A binder at this site faced a mixed chemical problem: it had to cover leucine, isoleucine and valine side chains while also accommodating nearby arginines, histidines and exposed loop backbone. The target was a PTS EIIA type-2 domain-containing protein from Spirochaetota, possibly just one domain of it, and the binder was a nanobody. All structures and binding outcomes here were computational predictions, not measured in experiments.

Target sequence: MGTLARMVRQECVLLDVDVSAKAEILSCLIQSLYDAGYLSDTELLRRDIMAREAQASTNIGYGCAVPHAHSAALDKSLLAIARLAHPLEADTPDGQPVNLVFLLAGPRDSAGLHLKLLSKLVRLLHDADLRQALLSAADSQAICHLLLEKDT

Starting nanobody: QVQLVESGGGSVQAGGSLRLSCAASGKTFLFKAMGWFRQAPGKEREGVAALNVKDGSTYYADSVKGRFTVSLDNAKNTVYLQMNSLKPEDTALYYCAAALLFEDTVLNEDVYQYWGQGTQVTVSA

The two are predicted to dock like this:
Amino acid sequence: MGTLARMVRQECVLLDVDVSAKAEILSCLIQSLYDAGYLSDTELLRRDIMAREAQASTNIGYGCAVPHAHSAALDKSLLAIARLAHPLEADTPDGQPVNLVFLLAGPRDSAGLHLKLLSKLVRLLHDADLRQALLSAADSQAICHLLLEKDT
Amino acid sequence: QVQLVESGGGSVQAGGSLRLSCAASGKTFLFKAMGWFRQAPGKEREGVAALNVKDGSTYYADSVKGRFTVSLDNAKNTVYLQMNSLKPEDTALYYCAAALLFEDTVLNEDVYQYWGQGTQVTVSA
């Protein structure tokens, strides 16, 4: 099992997320981490993500966004995923709306691990077959399995 | 698809100058950072210079500050590395790289997804 696949939690993989703003998507993802017991302070994590987003957009094209942050609200690195019911219009480098959101968050003292996880995630999302499989996956378990297969 | 092709390497005496070019093709509109890395024989690859594609901000390793200048010609999708006052310790294979995200750690190679094959720079004493 690769390092990135170990960071994803099935209960934090949300399908058919039906909201119309990035802030609402982030709220759903943050809430899923809190509800699963991984997050001690939802407002702290939200502020840390928004601060990072303000430095540079995390929309990477191909229908994907990778919001990410270091935060004291977490004691380990975790990946939460949202597949949107409707594409979100956003300023993206290729003009495509966002339909997959990958939130990567971890403690401040894991900066090296965080960067490696982020880079691996971005490389995987460049794979068109993987993106299509994620979009058509039947449930959250299938999404986790796809990531496990590709994260070697 | 995406290709990065370096050119401009060669041999030069210490104190000399070289200008490296990296022509990018493919889906270059996705790039948020571009940079130059180098690897000397027996050493780890290290960041040399990089820039933020959106605002043009530049970043340099301490060992090259004041001697090297990175720049981008957006119209030609070409990033340059002007290397002045070259030293024998600058001898290395120089790689161009491009990234889909901009990170504060822009000289860390783990930021980058696309890499060229490299161009050799040799600086004689």

Residues are numbered sequentially along each chain, not by an antibody scheme. The nanobody met the target through CDR1 (positions 27 to 32 here) and CDR3 (positions 100 to 114). Each design was built on the best design so far and compared with it, and its mutations were carried forward only if it was favored.

## Design 1

Lys32Ser was paired with Leu101Phe. Lys32 had hydrogen-bonded to the backbone of target Ser57 and Asn59, while Leu101 lay among target Thr58, Ile60, Val66, Leu118 and Val122. The calculation strongly disfavored the pair and gave no reliable binding mode. A rigid ring may have fitted that hydrophobic pocket poorly, and serine was probably too short to reach the loop.

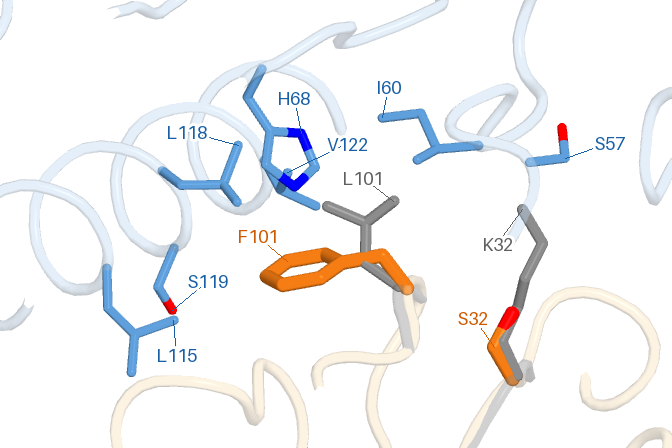
Leu101Phe and Lys32Ser near target Ser57, Ile60 and Leu118, with old side chains gray, new ones orange and target residues blue. Only one of the repeated predictions is pictured each time, with dashes for its possible hydrogen bonds; the discussion ignores those that don't recur across predictions.

## Design 2

Leu100Val shortened a side chain resting on target Val122, and Asn108Gln lengthened one against target Leu115. This design was heavily disfavored, and its placement on the target was uncertain. Both mutations preserved the type of chemistry, so reach or shape may have mattered, but neither could be singled out.

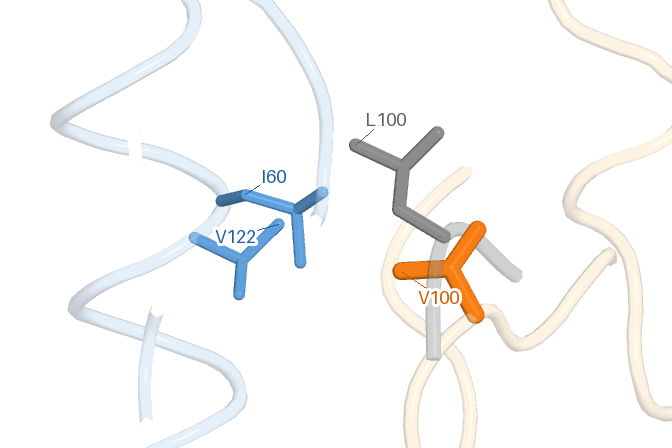
Leu100Val with target Ile60 and Val122.

## Design 3

Gln113Asp alone changed a residue that leaned on target Val122. It was strongly disfavored by the calculation, leaving no dependable model of the complex. Aspartate is shorter and charged, and stripping water from a carboxylate beside a valine was probably costly.

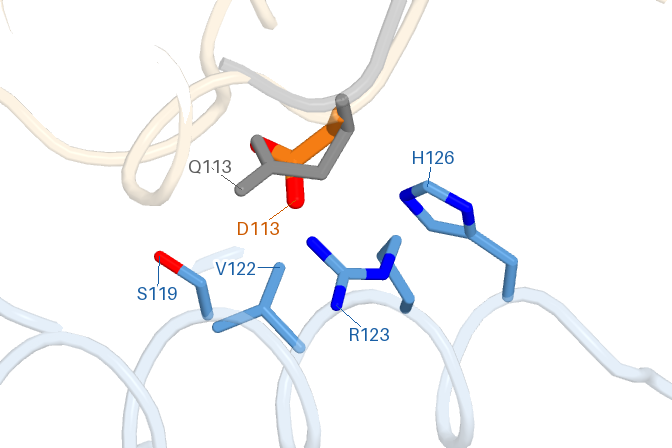
Gln113Asp with target Ser119, Val122, Arg123 and His126.

## Design 4

Lys32Ser returned with Thr105Ile and Tyr112His. Lys32 bonded to the target's loop backbone, whereas Thr105 only grazed target Leu115, and Tyr112 brushed Ser119 and Arg123. The calculation disfavored the combination. Ile105 settled against Leu115, but neither Ser32 nor His112 held a consistent contact. The lost backbone hydrogen bonds plausibly outweighed the added hydrophobic contact.

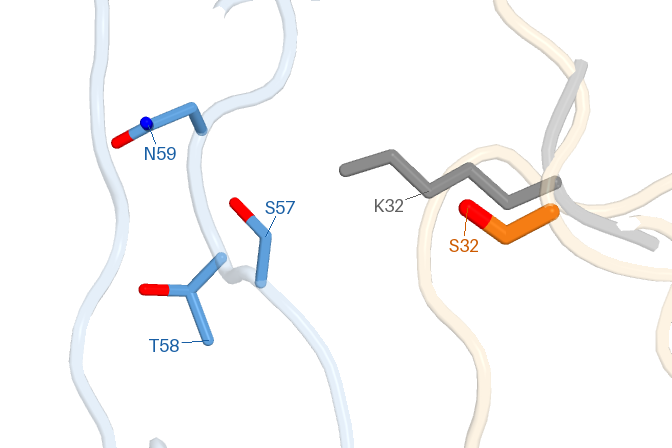
Lys32Ser beside target Ser57, Thr58 and Asn59.

## Design 5

Asp104Ser altered a residue at the fringe of target Gln55, and Tyr114Gln replaced a ring that lay against target His126 and hydrogen-bonded to it. Together they were sharply disfavored, and no convincing complex emerged. Losing the ring was the likelier cause, although Asp104 might have helped shape CDR3.

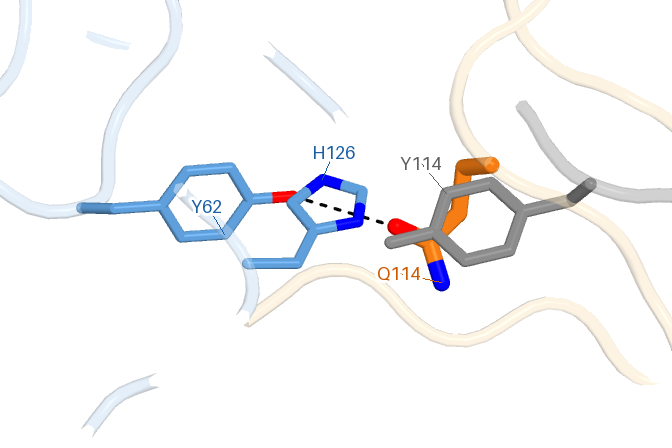
Tyr114Gln with target Tyr62 and His126.

## Design 6

Leu101Asn, Val111Tyr and Tyr114Asn changed the residues facing the target's hydrophobic pocket, Leu115 and His126, respectively. The calculation strongly disfavored them and could not place the nanobody reliably. A polar amide in the pocket, extra bulk at 111 and a missing ring at 114 could each have contributed.

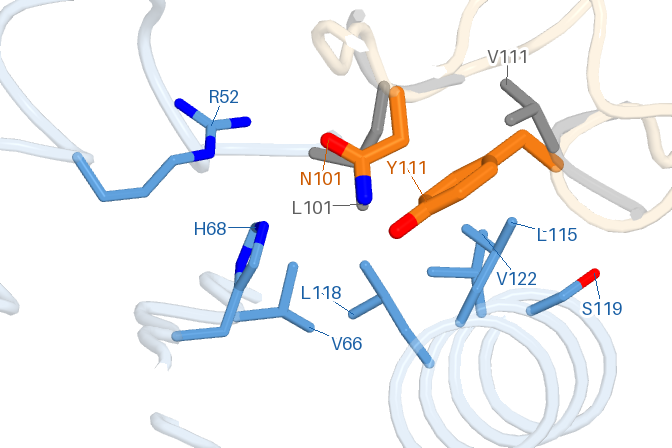
Leu101Asn and Val111Tyr, laid onto the earlier design's pose, near target Val66, Leu115 and Leu118.

## Design 7

Phe29Ile replaced a ring lying on target Pro93 and Asp94, and Leu100Gln put an amide where leucine had touched Val122. This pair was favored by the calculation, and both mutations were carried forward.

Gln100 stayed against Val122, reached His126, and hydrogen-bonded to the target's Ile60 backbone, Tyr62 and His126. Ile29 only skimmed Pro93, and the binder's Leu101 lost touch with Val122. Glutamine probably supplied the gain, since its methylenes could still cover the valine while its amide found polar partners, but the mutations were not separated here.

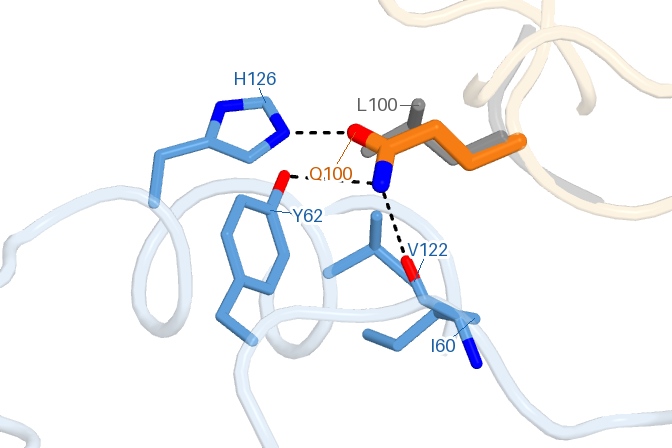
Leu100Gln among target Ile60, Tyr62, Val122 and His126.

## Design 8

Leu101Ile came with Asn108Lys. Leu101 now touched target Thr58, Ile60, Val66, His68 and Leu118, and Asn108 sat against Leu115. The result was disfavored. Ile101 no longer reached His68 or Leu118, and Lys108 scarcely met Leu115. Branching closer to the backbone seemed to leave part of the pocket unfilled, though the lysine may have shared the blame.

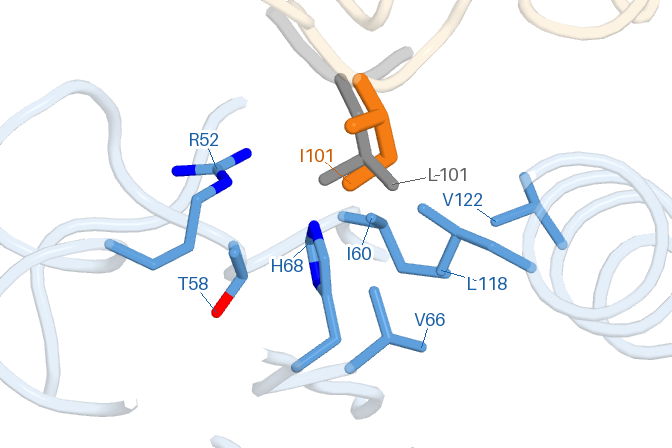
Leu101Ile with target Thr58, Ile60, Val66, His68 and Leu118.

## Design 9

Leu101Ala, Glu103Gly and Asn108Asp were combined. Leu101 filled the pocket, Glu103 formed a salt bridge with target Arg52 and a hydrogen bond with His68, and Asn108 touched Leu115. The calculation disfavored this design by a wide margin, with no trustworthy binding mode. Truncating both the hydrophobic anchor and its charged neighbor probably left CDR3 little to hold on with.

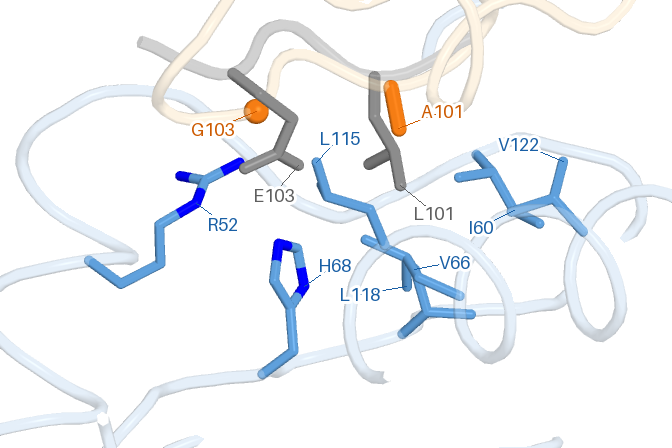
Leu101Ala and Glu103Gly, laid onto the earlier design's pose, near target Arg52, Val66, His68 and Leu118.

## Design 10

Lys32Tyr, Asp110Glu and Tyr114Trp enlarged residues across both loops. Lys32 bonded to the backbone of target Ser57 and Asn59, and Tyr114 engaged His126. Asp110 touched target Leu115, formed a salt bridge with Lys116 and bonded to Ser119 through a backbone hydrogen bond. The calculation favored the trio, which became the best design so far.

Tyr32 lay across Ala56 and Ser57, keeping a hydrogen bond to the Ser57 backbone. Glu110 lost the salt bridge but retained the other contacts, and Trp114 covered His126 without the hydrogen bond. The binder's Gln100 also nestled against Ile60. Broader surface contact may have outweighed the polar losses, although no single mutation could be credited.

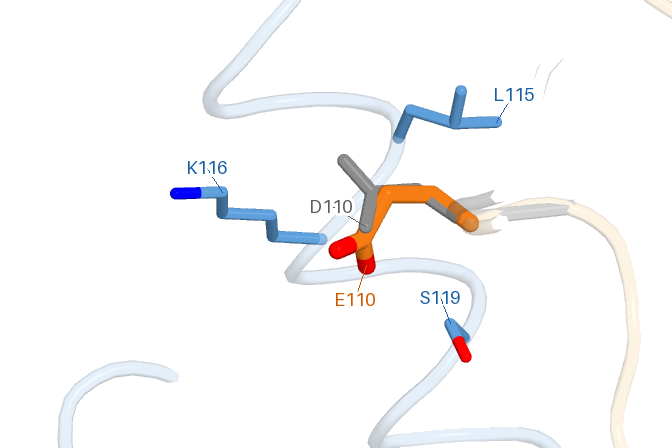
Asp110Glu with target Leu115, Lys116 and Ser119.

## Design 11

Leu30Ile changed a CDR1 residue touching target Tyr62 and Pro93. It was disfavored by the calculation. Ile30 kept Pro93 and added a hydrogen bond between their backbones, but gave up Tyr62, which the binder's Ile29 took over. Tyr32 lost its Ala56 contact and moved its hydrogen bond from Ser57 to Asn59. The altered branching apparently shifted CDR1 into a less suitable arrangement.

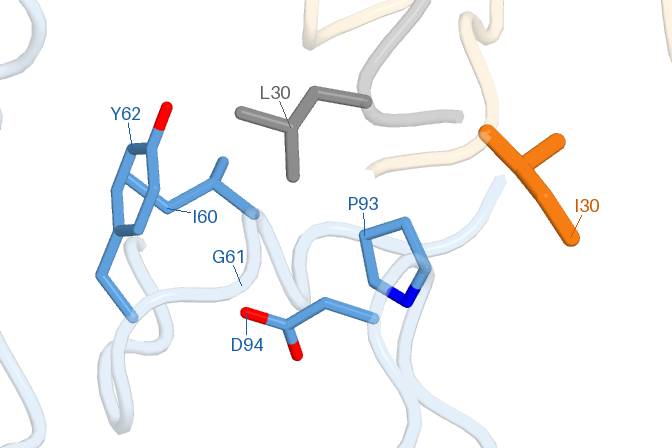
Leu30Ile near target Tyr62, Pro93 and Asp94.

## Design 12

Ile29Val, Leu101Tyr and Glu103Gln altered the residues meeting target Asp94, the pocket, and Arg52 and His68, respectively. This set was strongly disfavored, and the predicted arrangement was unreliable. Tyrosine may have been too bulky for the pocket, while neutral glutamine could not supply a salt bridge.

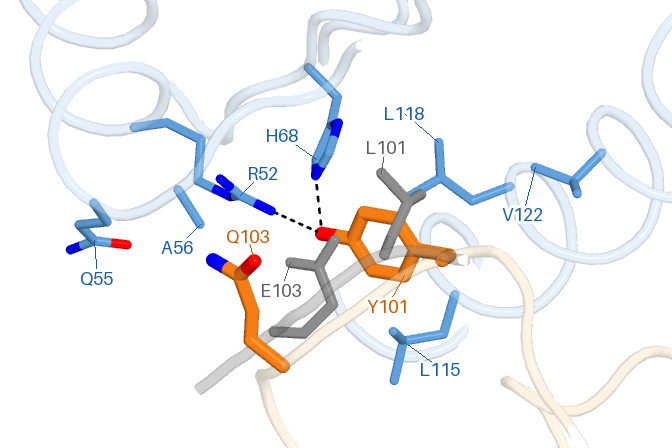
Leu101Tyr and Glu103Gln near target Arg52, His68 and Leu118.

## Design 13

Glu103Ile replaced the partner of target Arg52 and His68, and Thr105Leu enlarged a residue at the edge of Leu115. The calculation heavily disfavored the two. Ile103 abandoned both partners for Leu115, Leu105 remained peripheral, and the binder's Tyr32 lost its hold on Ala56 and the Ser57 backbone. Hydrophobic contact seemed a poor substitute for the glutamate's polar interactions.

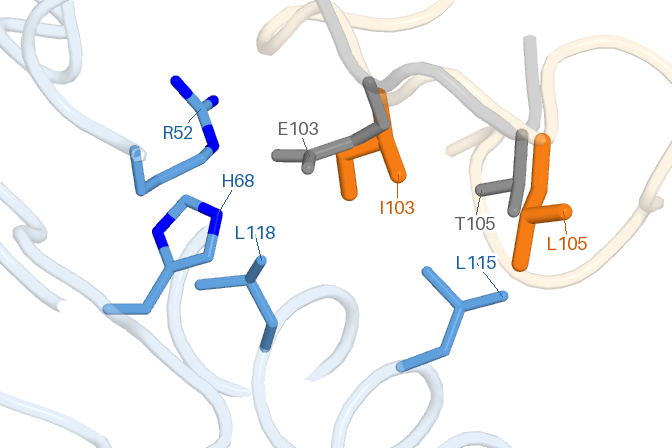
Glu103Ile and Thr105Leu with target Arg52, His68, Leu115 and Leu118.

## Design 14

Val111Leu extended a side chain that rested against target Leu115. It was favored by the calculation and was kept. Leu111 made only glancing contact with Leu115 and Ser119, so the contacts did not explain the gain. Leucine might have supported the conformation of CDR3.

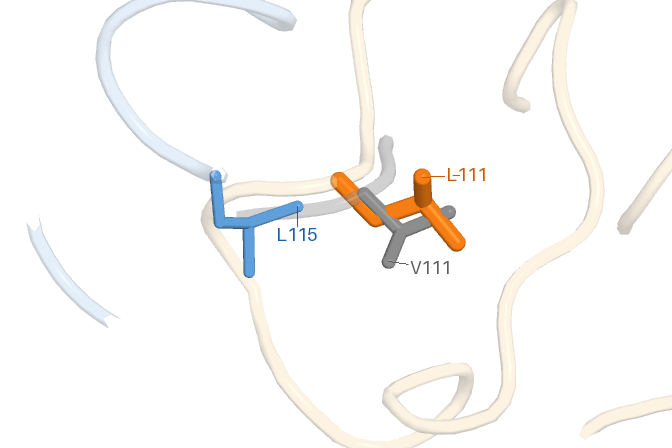
Val111Leu beside target Leu115.

## Design 15

Gln100Leu restored the original residue, alongside Leu101Met in the pocket. Gln100 had been touching target Val122 and hydrogen-bonding to His126 and the Ile60 backbone. The pair was strongly disfavored. Met101 preserved leucine's pocket contacts, but Leu100 kept only Val122. Elsewhere, the binder's Ile29 left Asp94, Gln113 left His126, and Tyr32 lost its bond to Ser57. Removing the amide's hydrogen bonds may have loosened the wider interface.

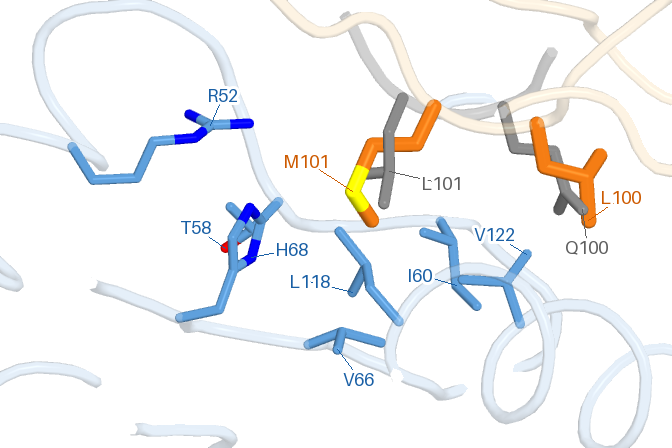
Leu101Met and Gln100Leu near target Ile60, Val66, His68 and Val122.

## Design 16

Leu101Phe and Glu103Gln revisited the pocket residue and the partner of target Arg52 and His68. The calculation again strongly disfavored the design. Phe101 lay against Leu115, Leu118 and Val122, away from Thr58, Ile60 and Val66. Gln103 still bonded to His68, but the salt bridge was gone. A displaced ring and a missing charge were both plausible causes.

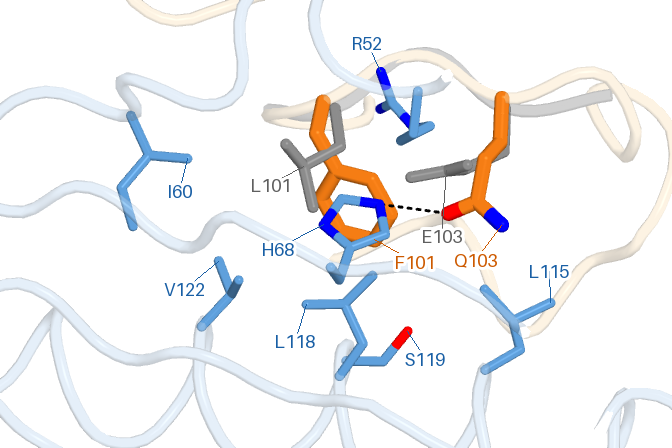
Leu101Phe and Glu103Gln with target Arg52, His68, Leu115, Leu118 and Val122.

## Design 17

Leu101Met was made alone, replacing the leucine that touched target Thr58, Ile60, Val66, His68 and Leu118. It was disfavored by the calculation. Met101 gained Val122 but lost Thr58 and His68, suggesting that a flexible, unbranched chain fitted less snugly. The penalty was smaller than in design 15, which implied that Gln100Leu had done additional harm there.

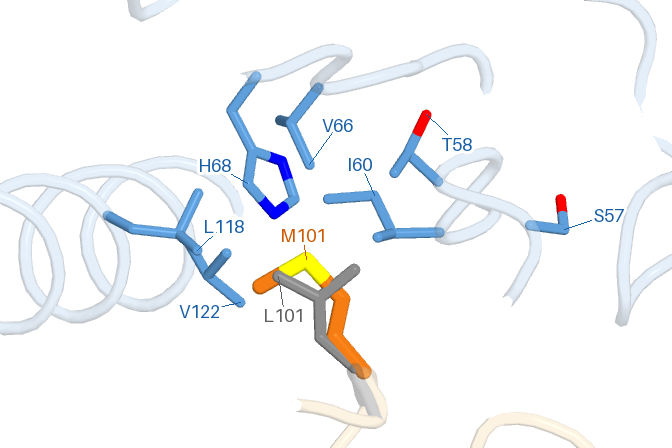
Leu101Met with target Thr58, Ile60, Val66, His68, Leu118 and Val122.

## Design 18

Thr105Ser removed a methyl group from a residue only just in reach of target Leu115. The calculation disfavored it. Ser105 remained marginal, while the binder's Tyr32 traded its bond to the Ser57 backbone for bonds to that side chain and the Asn59 backbone, and also touched Pro93. These contacts offered no clear explanation for the loss.

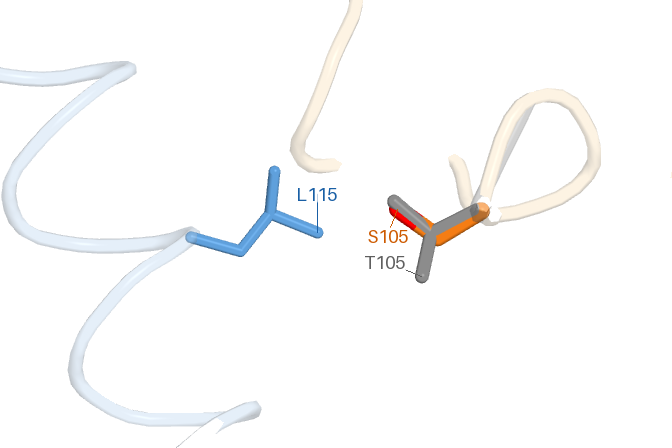
Thr105Ser beside target Leu115.

## What this target wanted

The best design overall was design 14, carrying Phe29Ile, Lys32Tyr, Leu100Gln, Asp110Glu, Val111Leu and Tyr114Trp. The calculation strongly favored it over the starting nanobody and modelled its interface with confidence.

Final nanobody: QVQLVESGGGSVQAGGSLRLSCAASGKTILFYAMGWFRQAPGKEREGVAALNVKDGSTYYADSVKGRFTVSLDNAKNTVYLQMNSLKPEDTALYYCAAAQLFEDTVLNEELYQWWGQGTQVTVSA

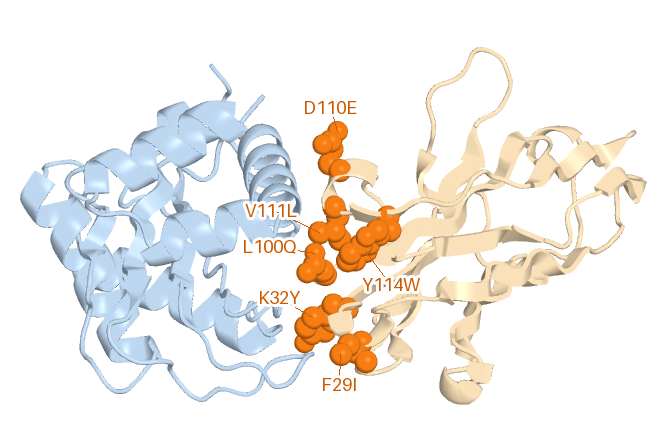
The final complex, with the target pale blue, the binder pale orange and side chains that differ from the start as orange spheres.

The predictions favored an interface centered on CDR3. Leu101 filled the pocket formed by target Thr58, Ile60, Val66, His68 and Leu118. Every design that replaced it was disfavored, although only methionine was tested alone. Beside it, position 100 preferred glutamine, which could both cover target Val122 and hydrogen-bond to His126 and the Ile60 backbone. Glu103 supplied a negative charge for target Arg52 and a partner for His68. Designs without it fared far worse, though all carried other mutations.

Around this core, the favored designs had an aromatic ring at 114 against target His126, neutral glutamine at 113 beside Val122, and an acidic residue at 110 next to Leu115 and Lys116. Leucine was preferred to valine at 111, and threonine to serine at 105. In CDR1, the best arrangement placed Leu30 against target Tyr62 and Pro93, with a side chain at 32 long enough to reach the Ser57 backbone.

The predictions argued against resizing or reshaping Leu101, neutralizing Glu103, putting aspartate at 113, and shrinking 32 or 114 to smaller polar residues. Even swaps as mild as Leu30Ile were disfavored, so matching the shape of each part of the site appeared to matter along with matching its polarity.